# Antibody substitutions against a putative Fis-like DNA-binding protein

A tyrosine on a helix, with a phenylalanine nearby and acidic residues around them, marks the site on this target, a putative Fis-like DNA-binding protein from Pseudomonadota. Every structure and binding verdict here comes from computation, not experiment.

Target sequence: MSGDGNDGIKRELPLRGHAERALEDYLRHLNGHAPADLYNFVIREVEEPLLRVVLKHADGNQSRAAEILGINRATLRRKLREFGINPE

Starting antibody Fv: VH: QVQLVQSGAEVKKPGSSVKVSCKASGGKSFAVPLSWVRQAPGQGLEYLGYIFAFFDLIRYNQKFKGRVTITADKSTSTAYMELSSLRSEDTAVYYCARNGPEYIGNINLPYWGQGTMVTVSS VL: DVVMTQSPLSLPVTLGQPASISCRSSQSIEDDNGNNYLYWFQQRPGQSPRRLIYKASNRTSGVPDRFSGSGSGTDFTLKISRVEAEDVGVYYCMQSLYKPPTFGQGTKLEIK

Modelled complex:
Amino acid sequence: MSGDGNDGIKRELPLRGHAERALEDYLRHLNGHAPADLYNFVIREVEEPLLRVVLKHADGNQSRAAEILGINRATLRRKLREFGINPE
Amino acid sequence: QVQLVQSGAEVKKPGSSVKVSCKASGGKSFAVPLSWVRQAPGQGLEYLGYIFAFFDLIRYNQKFKGRVTITADKSTSTAYMELSSLRSEDTAVYYCARNGPEYIGNINLPYWGQGTMVTVSS
Amino acid sequence: DVVMTQSPLSLPVTLGQPASISCRSSQSIEDDNGNNYLYWFQQRPGQSPRRLIYKASNRTSGVPDRFSGSGSGTDFTLKISRVEAEDVGVYYCMQSLYKPPTFGQGTKLEIK
Repeated sequence: MSGDGNDGIKRELPLRGHAERALEDYLRHLNGHAPADLYNFVIREVEEPLLRVVLKHADGNQSRAAEILGINRATLRRKLREFGINPE
Repeated sequence: QVQLVQSGAEVKKPGSSVKVSCKASGGKSFAVPLSWVRQAPGQGLEYLGYIFAFFDLIRYNQKFKGRVTITADKSTSTAYMELSSLRSEDTAVYYCARNGPEYIGNINLPYWGQGTMVTVSS
Repeated sequence: DVVMTQSPLSLPVTLGQPASISCRSSQSIEDDNGNNYLYWFQQRPGQSPRRLIYKASNRTSGVPDRFSGSGSGTDFTLKISRVEAEDVGVYYCMQSLYKPPTFGQGTKLEIK
């Protein structure tokens, strides 16, 4: 990390920081116009990679992935279908 | 007033590629998803994919994965769809369509371009 | 992919009479919050599609109030209370809860 202050930040933001930065930038870009369905958009964009990473960690085992995620298997299966995620 | 103006009709040979452009005007053009949809002559509508350029999100219909490339140039407010390895079955009108601001979380398509006819023949 | 099945595929209607188009999805397109991701489009001859209804029952701005949408889960209906000559065209339903978005096969409305 440079002591100059002009080199930019090279450290990783925590998860909430990445989400906050992206959303602040988006809302600023809209310049006062209100988006709709922002909650659904944000939740689904985080949810998709969460499901992909955990399913891969569980070697495609949906029961194990559901246990790790803390949701029932039927819910996991439906969400995987919504995102078009193939467990194999 | 949102307007989507597409490039002109194209005639292509099998095995070649086509790149269709869609220039958006009015509103915040890349602050919502922009989708590509096609319609073969006398047939229904088929979804190809979308780009949400503000977030660099690109998603494709799995049926076309590997043949469709969707891009955008923010400086010109123009999106592109390129379809490669063309076959006669790809003969269709290709539309760009944009989400309305009321629902950014799902594809909902209130605004459509005029369509671009792509004919694939030997 | 979610299959959207429209009925009827051909719909001849007398001017001034009502018309009804059914759309069924192969699985529920209602999310956990009760939102139904069902959309209706009209395509007049030689024109691009035009969205009529979003989220099952909401009319797009500028669409006449003779058009209405209803239904939930897997069964949806588009109604035209009094068909006018300008309503000739093909009507499509679309779902967008499941990726990819998918369309019904279309219903051709004609004046008989």

HC and LC mark the binder's heavy and light chains, each numbered sequentially. Each variant is compared with the parent, the best design so far, and substitutions carry forward only where stated.

## HC F54P

Problem: What happens when proline replaces this CDR-H2 phenylalanine?

Solution: Predicted affinity falls sharply with HC F54P. The parent's ring rests against target D25, Y26 and H29, whereas the variant cannot be placed reliably. Lost aromatic packing or a constrained backbone may be responsible.

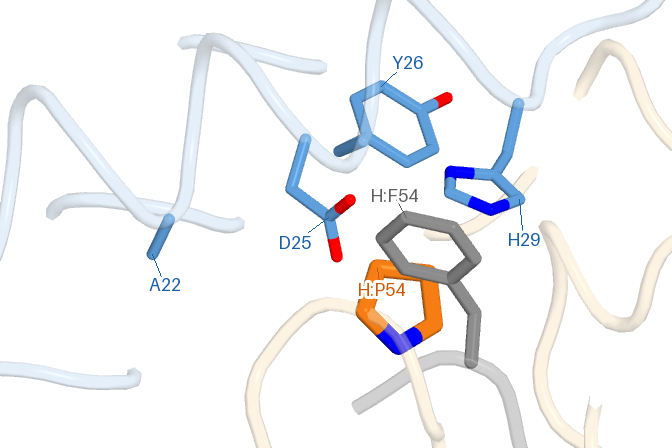
HC F54P near target A22, D25, Y26 and H29, with the old side chain gray, the new one orange and target residues blue. Throughout, dashed lines are the polar contacts of just the one model drawn; the text counts only contacts that most of the models share.

## LC K99R

Problem: Does it matter which basic residue occupies this CDR-L3 position?

Solution: LC K99R is predicted to strengthen binding and joins the parent. Both residues form a salt bridge with target E48, a backbone hydrogen bond with E82 and packing against F83. Arginine also approaches the positive target R52, and LC Q27 loses its hydrogen bond to target R81, so the contacts leave the gain unexplained.

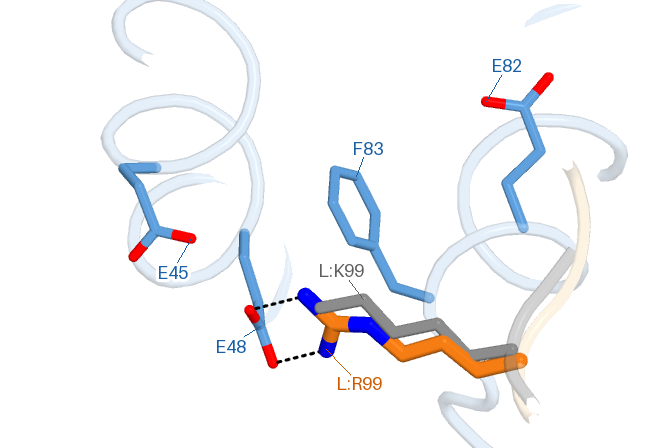
LC K99R with target E45, E48, E82 and F83.

## HC K28G

Problem: What follows from removing this CDR-H1 side chain?

Solution: HC K28G is predicted to be tolerated, without gain. In this parent the lysine only grazes target H29, so glycine, which makes no lasting contact, probably gives up little.

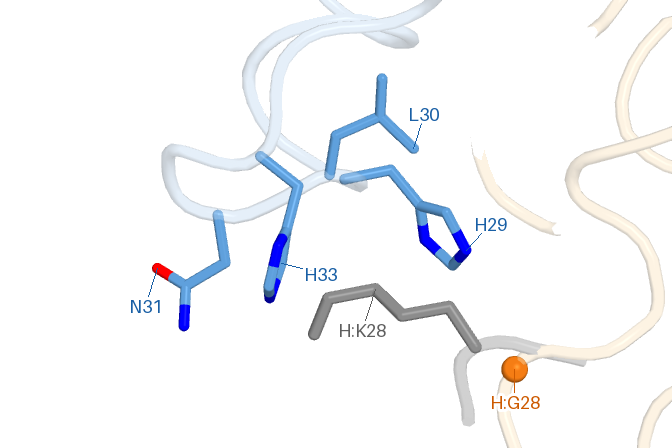
HC K28G with target H29, L30, N31 and H33.

## HC F52S, Y103G and I104N

Problem: How do serine in CDR-H2 and glycine and asparagine in CDR-H3 fare together?

Solution: Predicted affinity decreases. HC F52 lies against target Y26 and F41, and HC Y103 against target D37, while their replacements hardly reach the target. HC N104 hydrogen-bonds to target Y26 and still meets F41, but lacks isoleucine's contacts with P35, A36 and L38. Reduced hydrophobic packing is a likely cause, though no substitution is isolated.

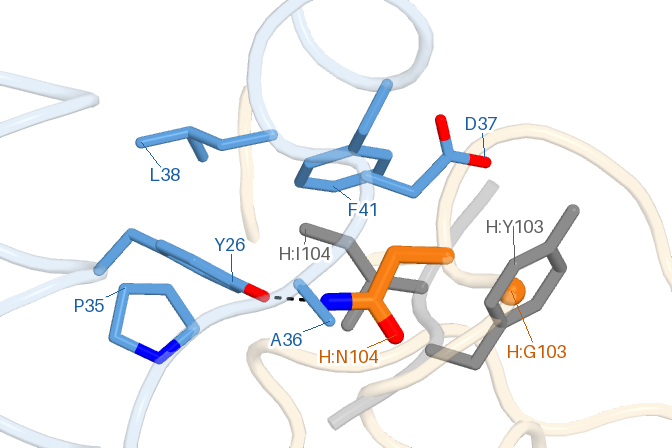
HC I104N and Y103G with target Y26, P35, A36, D37, L38 and F41.

## HC P101W

Problem: What does a bulky aromatic do here in CDR-H3?

Solution: HC P101W leaves predicted affinity about level. Proline skims target P35, while tryptophan covers L30, H33 and P35 and makes a backbone hydrogen bond with A36. More contact need not improve a design.

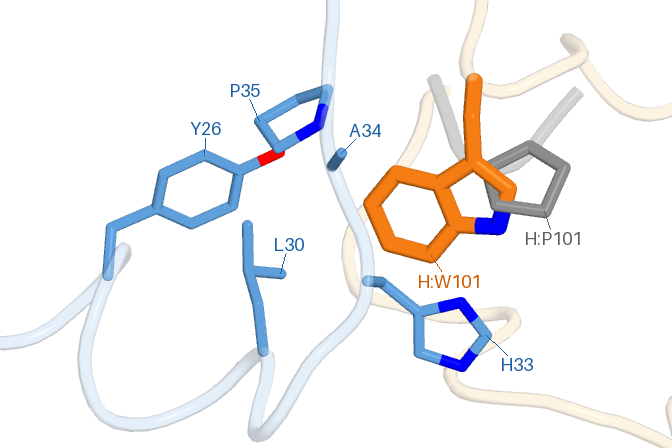
HC P101W with target Y26, L30, H33, A34 and P35.

## LC Y98K

Problem: How does lysine compare with tyrosine in CDR-L3?

Solution: LC Y98K is predicted to weaken binding. Tyrosine leans on target R81 and E82, but lysine keeps only E82, without a salt bridge. A ring may suit the neighboring arginine better than a positive charge does.

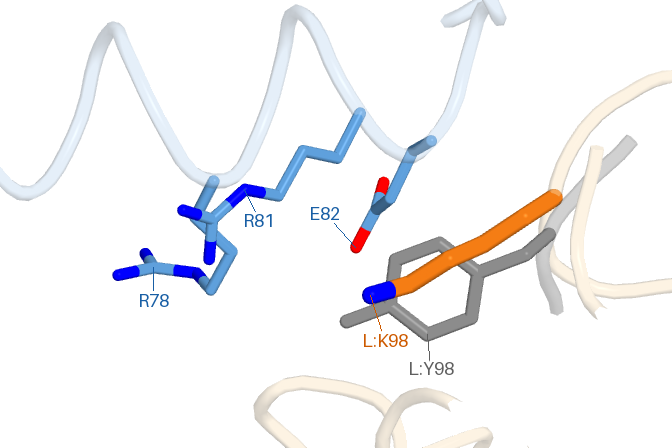
LC Y98K with target R78, R81 and E82.

## HC R59H, HC I104Y and LC Y37A

Problem: What results from changing CDR-H2, CDR-H3 and CDR-L1 at once?

Solution: The combination is predicted to be damaging. HC H59 loses arginine's salt bridges to target E45 and E48. HC Y104 merely brushes target D37, giving up isoleucine's packing around Y26 and F41. LC A37 loses a marginal contact with target N40. Either HC loss could matter, but the effects cannot be separated.

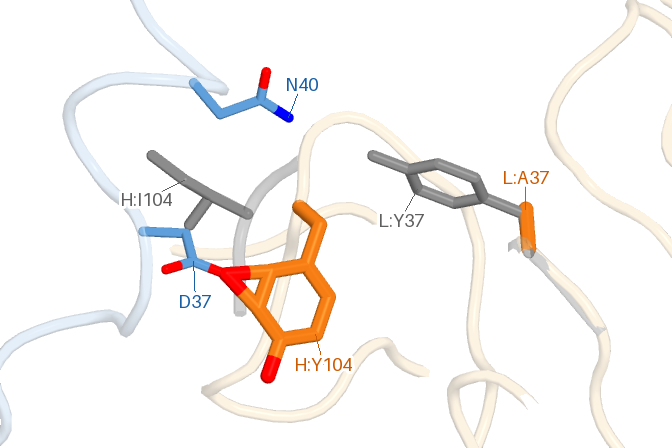
HC I104Y and LC Y37A with target D37 and N40, the old binder overlaid on the new pose.

## HC G105S

Problem: What does adding a small polar side chain to CDR-H3 do?

Solution: Predicted affinity rises with HC G105S, which carries forward. Glycine makes only glancing contacts. Serine settles against target N40 and F41 and hydrogen-bonds to D37 and N40, with its backbone also bonding to D37. This closer fit seems to outweigh nearby losses, including the bond from HC N106 to target N40.

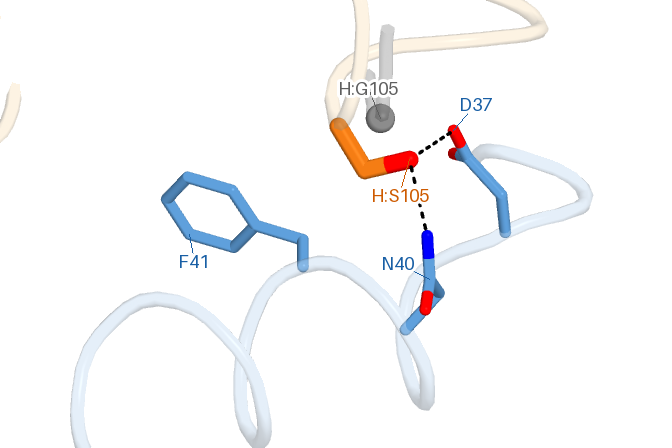
HC G105S with target D37, N40 and F41.

## HC K28H, HC F55W and LC R99D

Problem: How do new rings in CDR-H1 and CDR-H2 combine with a CDR-L3 charge reversal?

Solution: This variant is predicted to diminish binding greatly. HC H28 shifts from target H29 toward H33, and HC W55 adds packing on target A22 and L23. LC D99 loses arginine's hold on target E48, E82 and F83. Repulsion from those glutamates is plausible, although the HC substitutions may contribute.

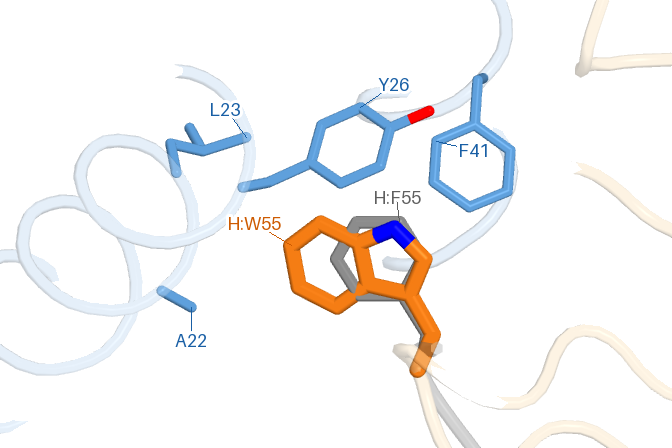
HC F55W with target A22, L23, Y26 and F41.

## LC D32Q, L97H and R99N

Problem: What if two charged LC residues become amides and a leucine becomes histidine?

Solution: Predicted affinity falls. LC Q32 loses the salt bridge to target R78, while LC H97 meets target E82 as leucine does. LC N99 keeps the backbone bond to target E82 but loses E48 and F83. The missing charge pairs may jointly explain the decline.

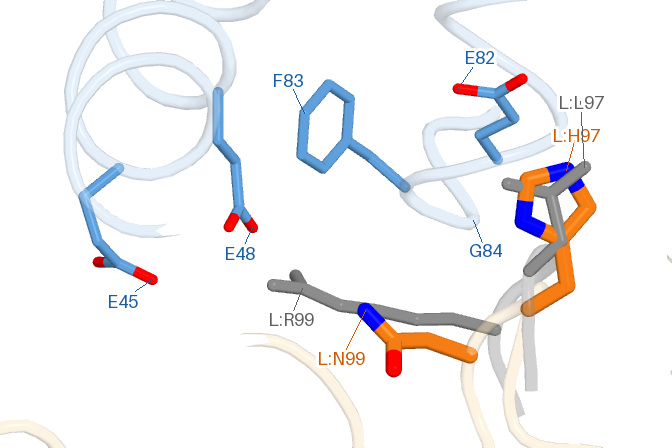
LC R99N and L97H with target E45, E48, E82, F83 and G84.

## HC E102Q

Problem: Does the charge of this CDR-H3 glutamate matter?

Solution: HC E102Q is predicted to be neutral. Both residues hydrogen-bond to target A36 backbone to backbone, which presumably makes the side-chain charge unimportant.

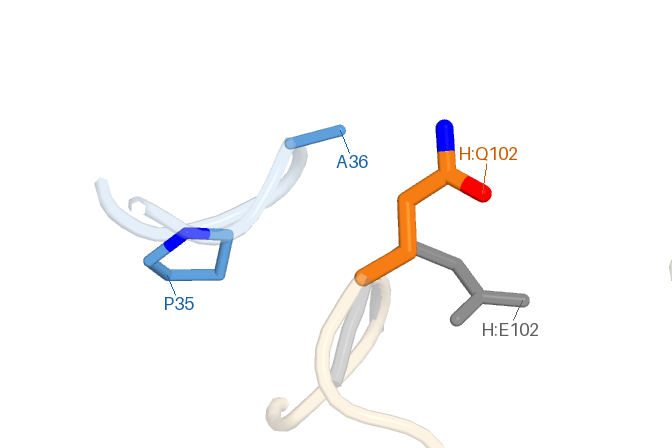
HC E102Q with target P35 and A36.

## HC N106D

Problem: What happens when this CDR-H3 amide becomes an acid?

Solution: Predicted affinity hardly moves with HC N106D. Asparagine sits at the fringe of target D37, N40 and R44. Aspartate brings a like charge near D37, and HC S105 loses its side-chain bond to that target residue, apparently at little cost.

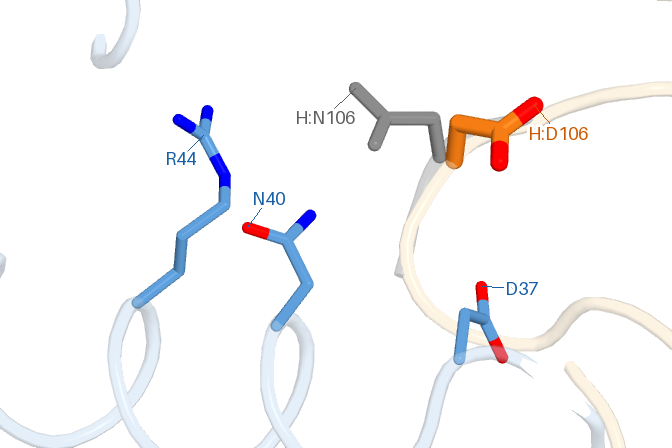
HC N106D with target D37, N40 and R44.

## HC F30D, HC L57I and LC Y37L

Problem: How does a CDR-H1 aspartate fare alongside aliphatic substitutions in CDR-H2 and CDR-L1?

Solution: The set is predicted to be advantageous, and all three enter the parent. HC D30 touches and hydrogen-bonds to target H29, where phenylalanine has no stable contact. HC I57 preserves packing on target F41 and E45, and LC L37 drops a faint contact with target N40. The new bond may help, but no variant tests it alone.

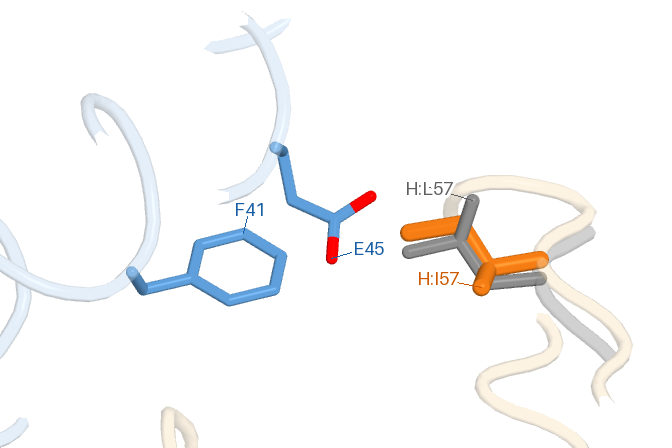
HC L57I with target F41 and E45.

## LC Y98H

Problem: How does a smaller ring perform in CDR-L3?

Solution: LC Y98H is predicted to be tolerated, with no advantage. Histidine retains target E82 but not R81, which regains its bond from LC Q27. Lysine loses the same packing and fares worse, suggesting that ring shape or charge matters more than that contact.

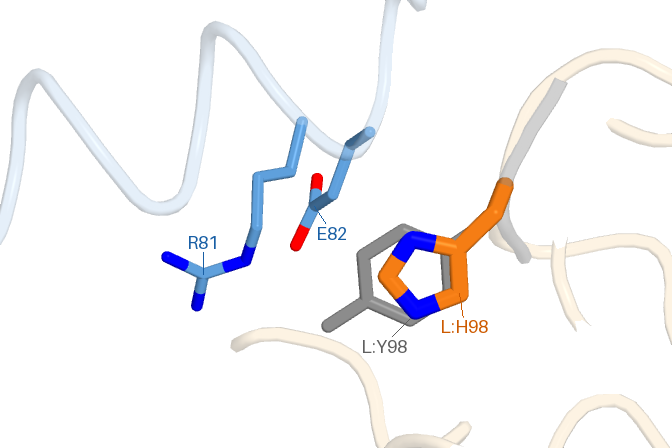
LC Y98H with target R81 and E82.

## HC I104K

Problem: What does lysine do in place of this CDR-H3 isoleucine?

Solution: Predicted affinity decreases steeply with HC I104K. Isoleucine nestles among target Y26, P35 and F41, whereas lysine lies only against D37. Hydrogen bonds from HC E102 to target A36 and HC S105 to target N40 also disappear. This hydrophobic patch probably accommodates a charge poorly.

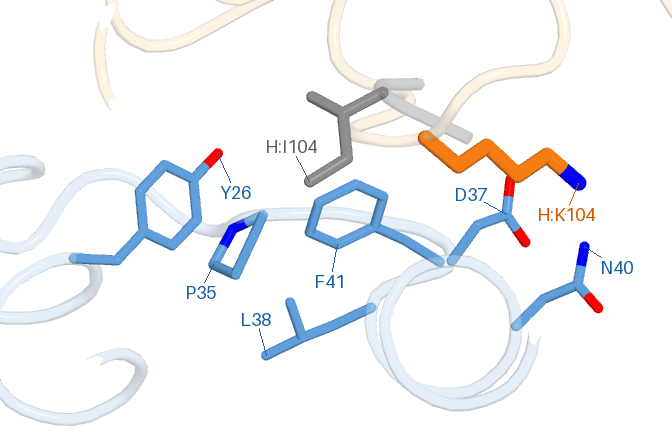
HC I104K with target Y26, P35, D37, L38, N40 and F41.

## HC S105A

Problem: What follows from removing this CDR-H3 hydroxyl?

Solution: HC S105A leaves predicted binding essentially unchanged, and serine stays. Alanine loses the side-chain hydrogen bonds but keeps the backbone bond to target D37 and the packing on N40 and F41. These shared contacts probably explain serine's advantage over glycine.

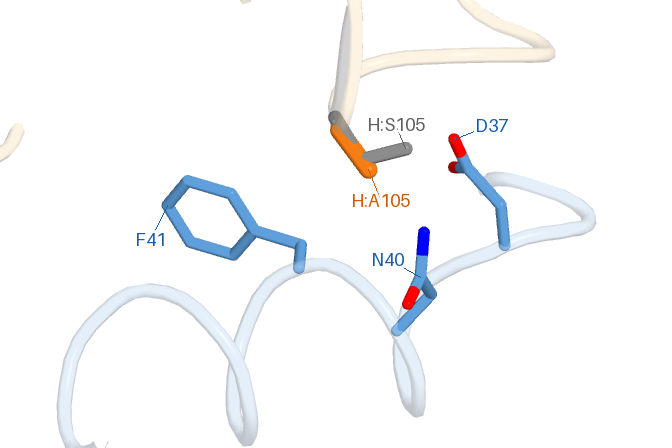
HC S105A with target D37, N40 and F41.

## What this target wants from a binder

The best design combines HC F30D, L57I and G105S with LC Y37L and K99R. Its interface is modelled with confidence, and its predicted binding is far better than that of the start.

Final sequence: VH: QVQLVQSGAEVKKPGSSVKVSCKASGGKSDAVPLSWVRQAPGQGLEYLGYIFAFFDIIRYNQKFKGRVTITADKSTSTAYMELSSLRSEDTAVYYCARNGPEYISNINLPYWGQGTMVTVSS VL: DVVMTQSPLSLPVTLGQPASISCRSSQSIEDDNGNNLLYWFQQRPGQSPRRLIYKASNRTSGVPDRFSGSGSGTDFTLKISRVEAEDVGVYYCMQSLYRPPTFGQGTKLEIK

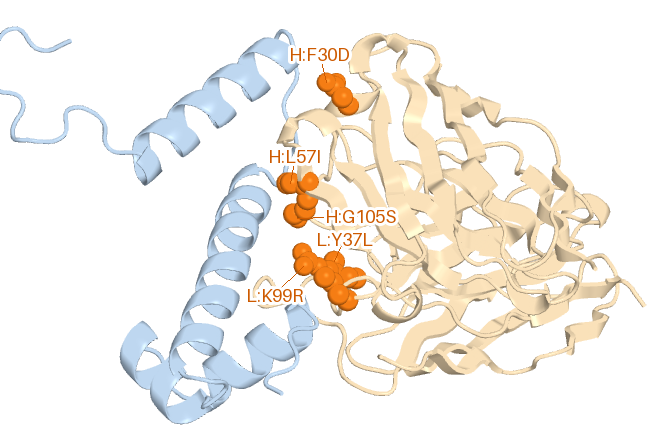
The final complex, with the target pale blue, the binder pale orange and side chains that differ from the start as orange spheres.

The predictions favor hydrophobic cover over target Y26 and F41, supplied by aromatic HC F52, F54 and F55 and aliphatic HC I57 and I104. Beside these, serine or alanine at HC 105 fits against target N40 and F41. HC D30 may add a useful bond to target H29.

They also favor complementary charges: HC R59 facing target E45 and E48, arginine over lysine at LC 99 facing target E48, and LC D32 facing target R78. Evidence against removing these charges comes only from combined variants. LC 98 does best with a ring, while HC 28, 101, 102 and 106 each tolerate a substitution.

The clearest predicted liabilities are proline at HC 54 and lysine at HC 104 or LC 98. Combined variants also caution against asparagine or tyrosine at HC 104, and against aspartate or asparagine at LC 99.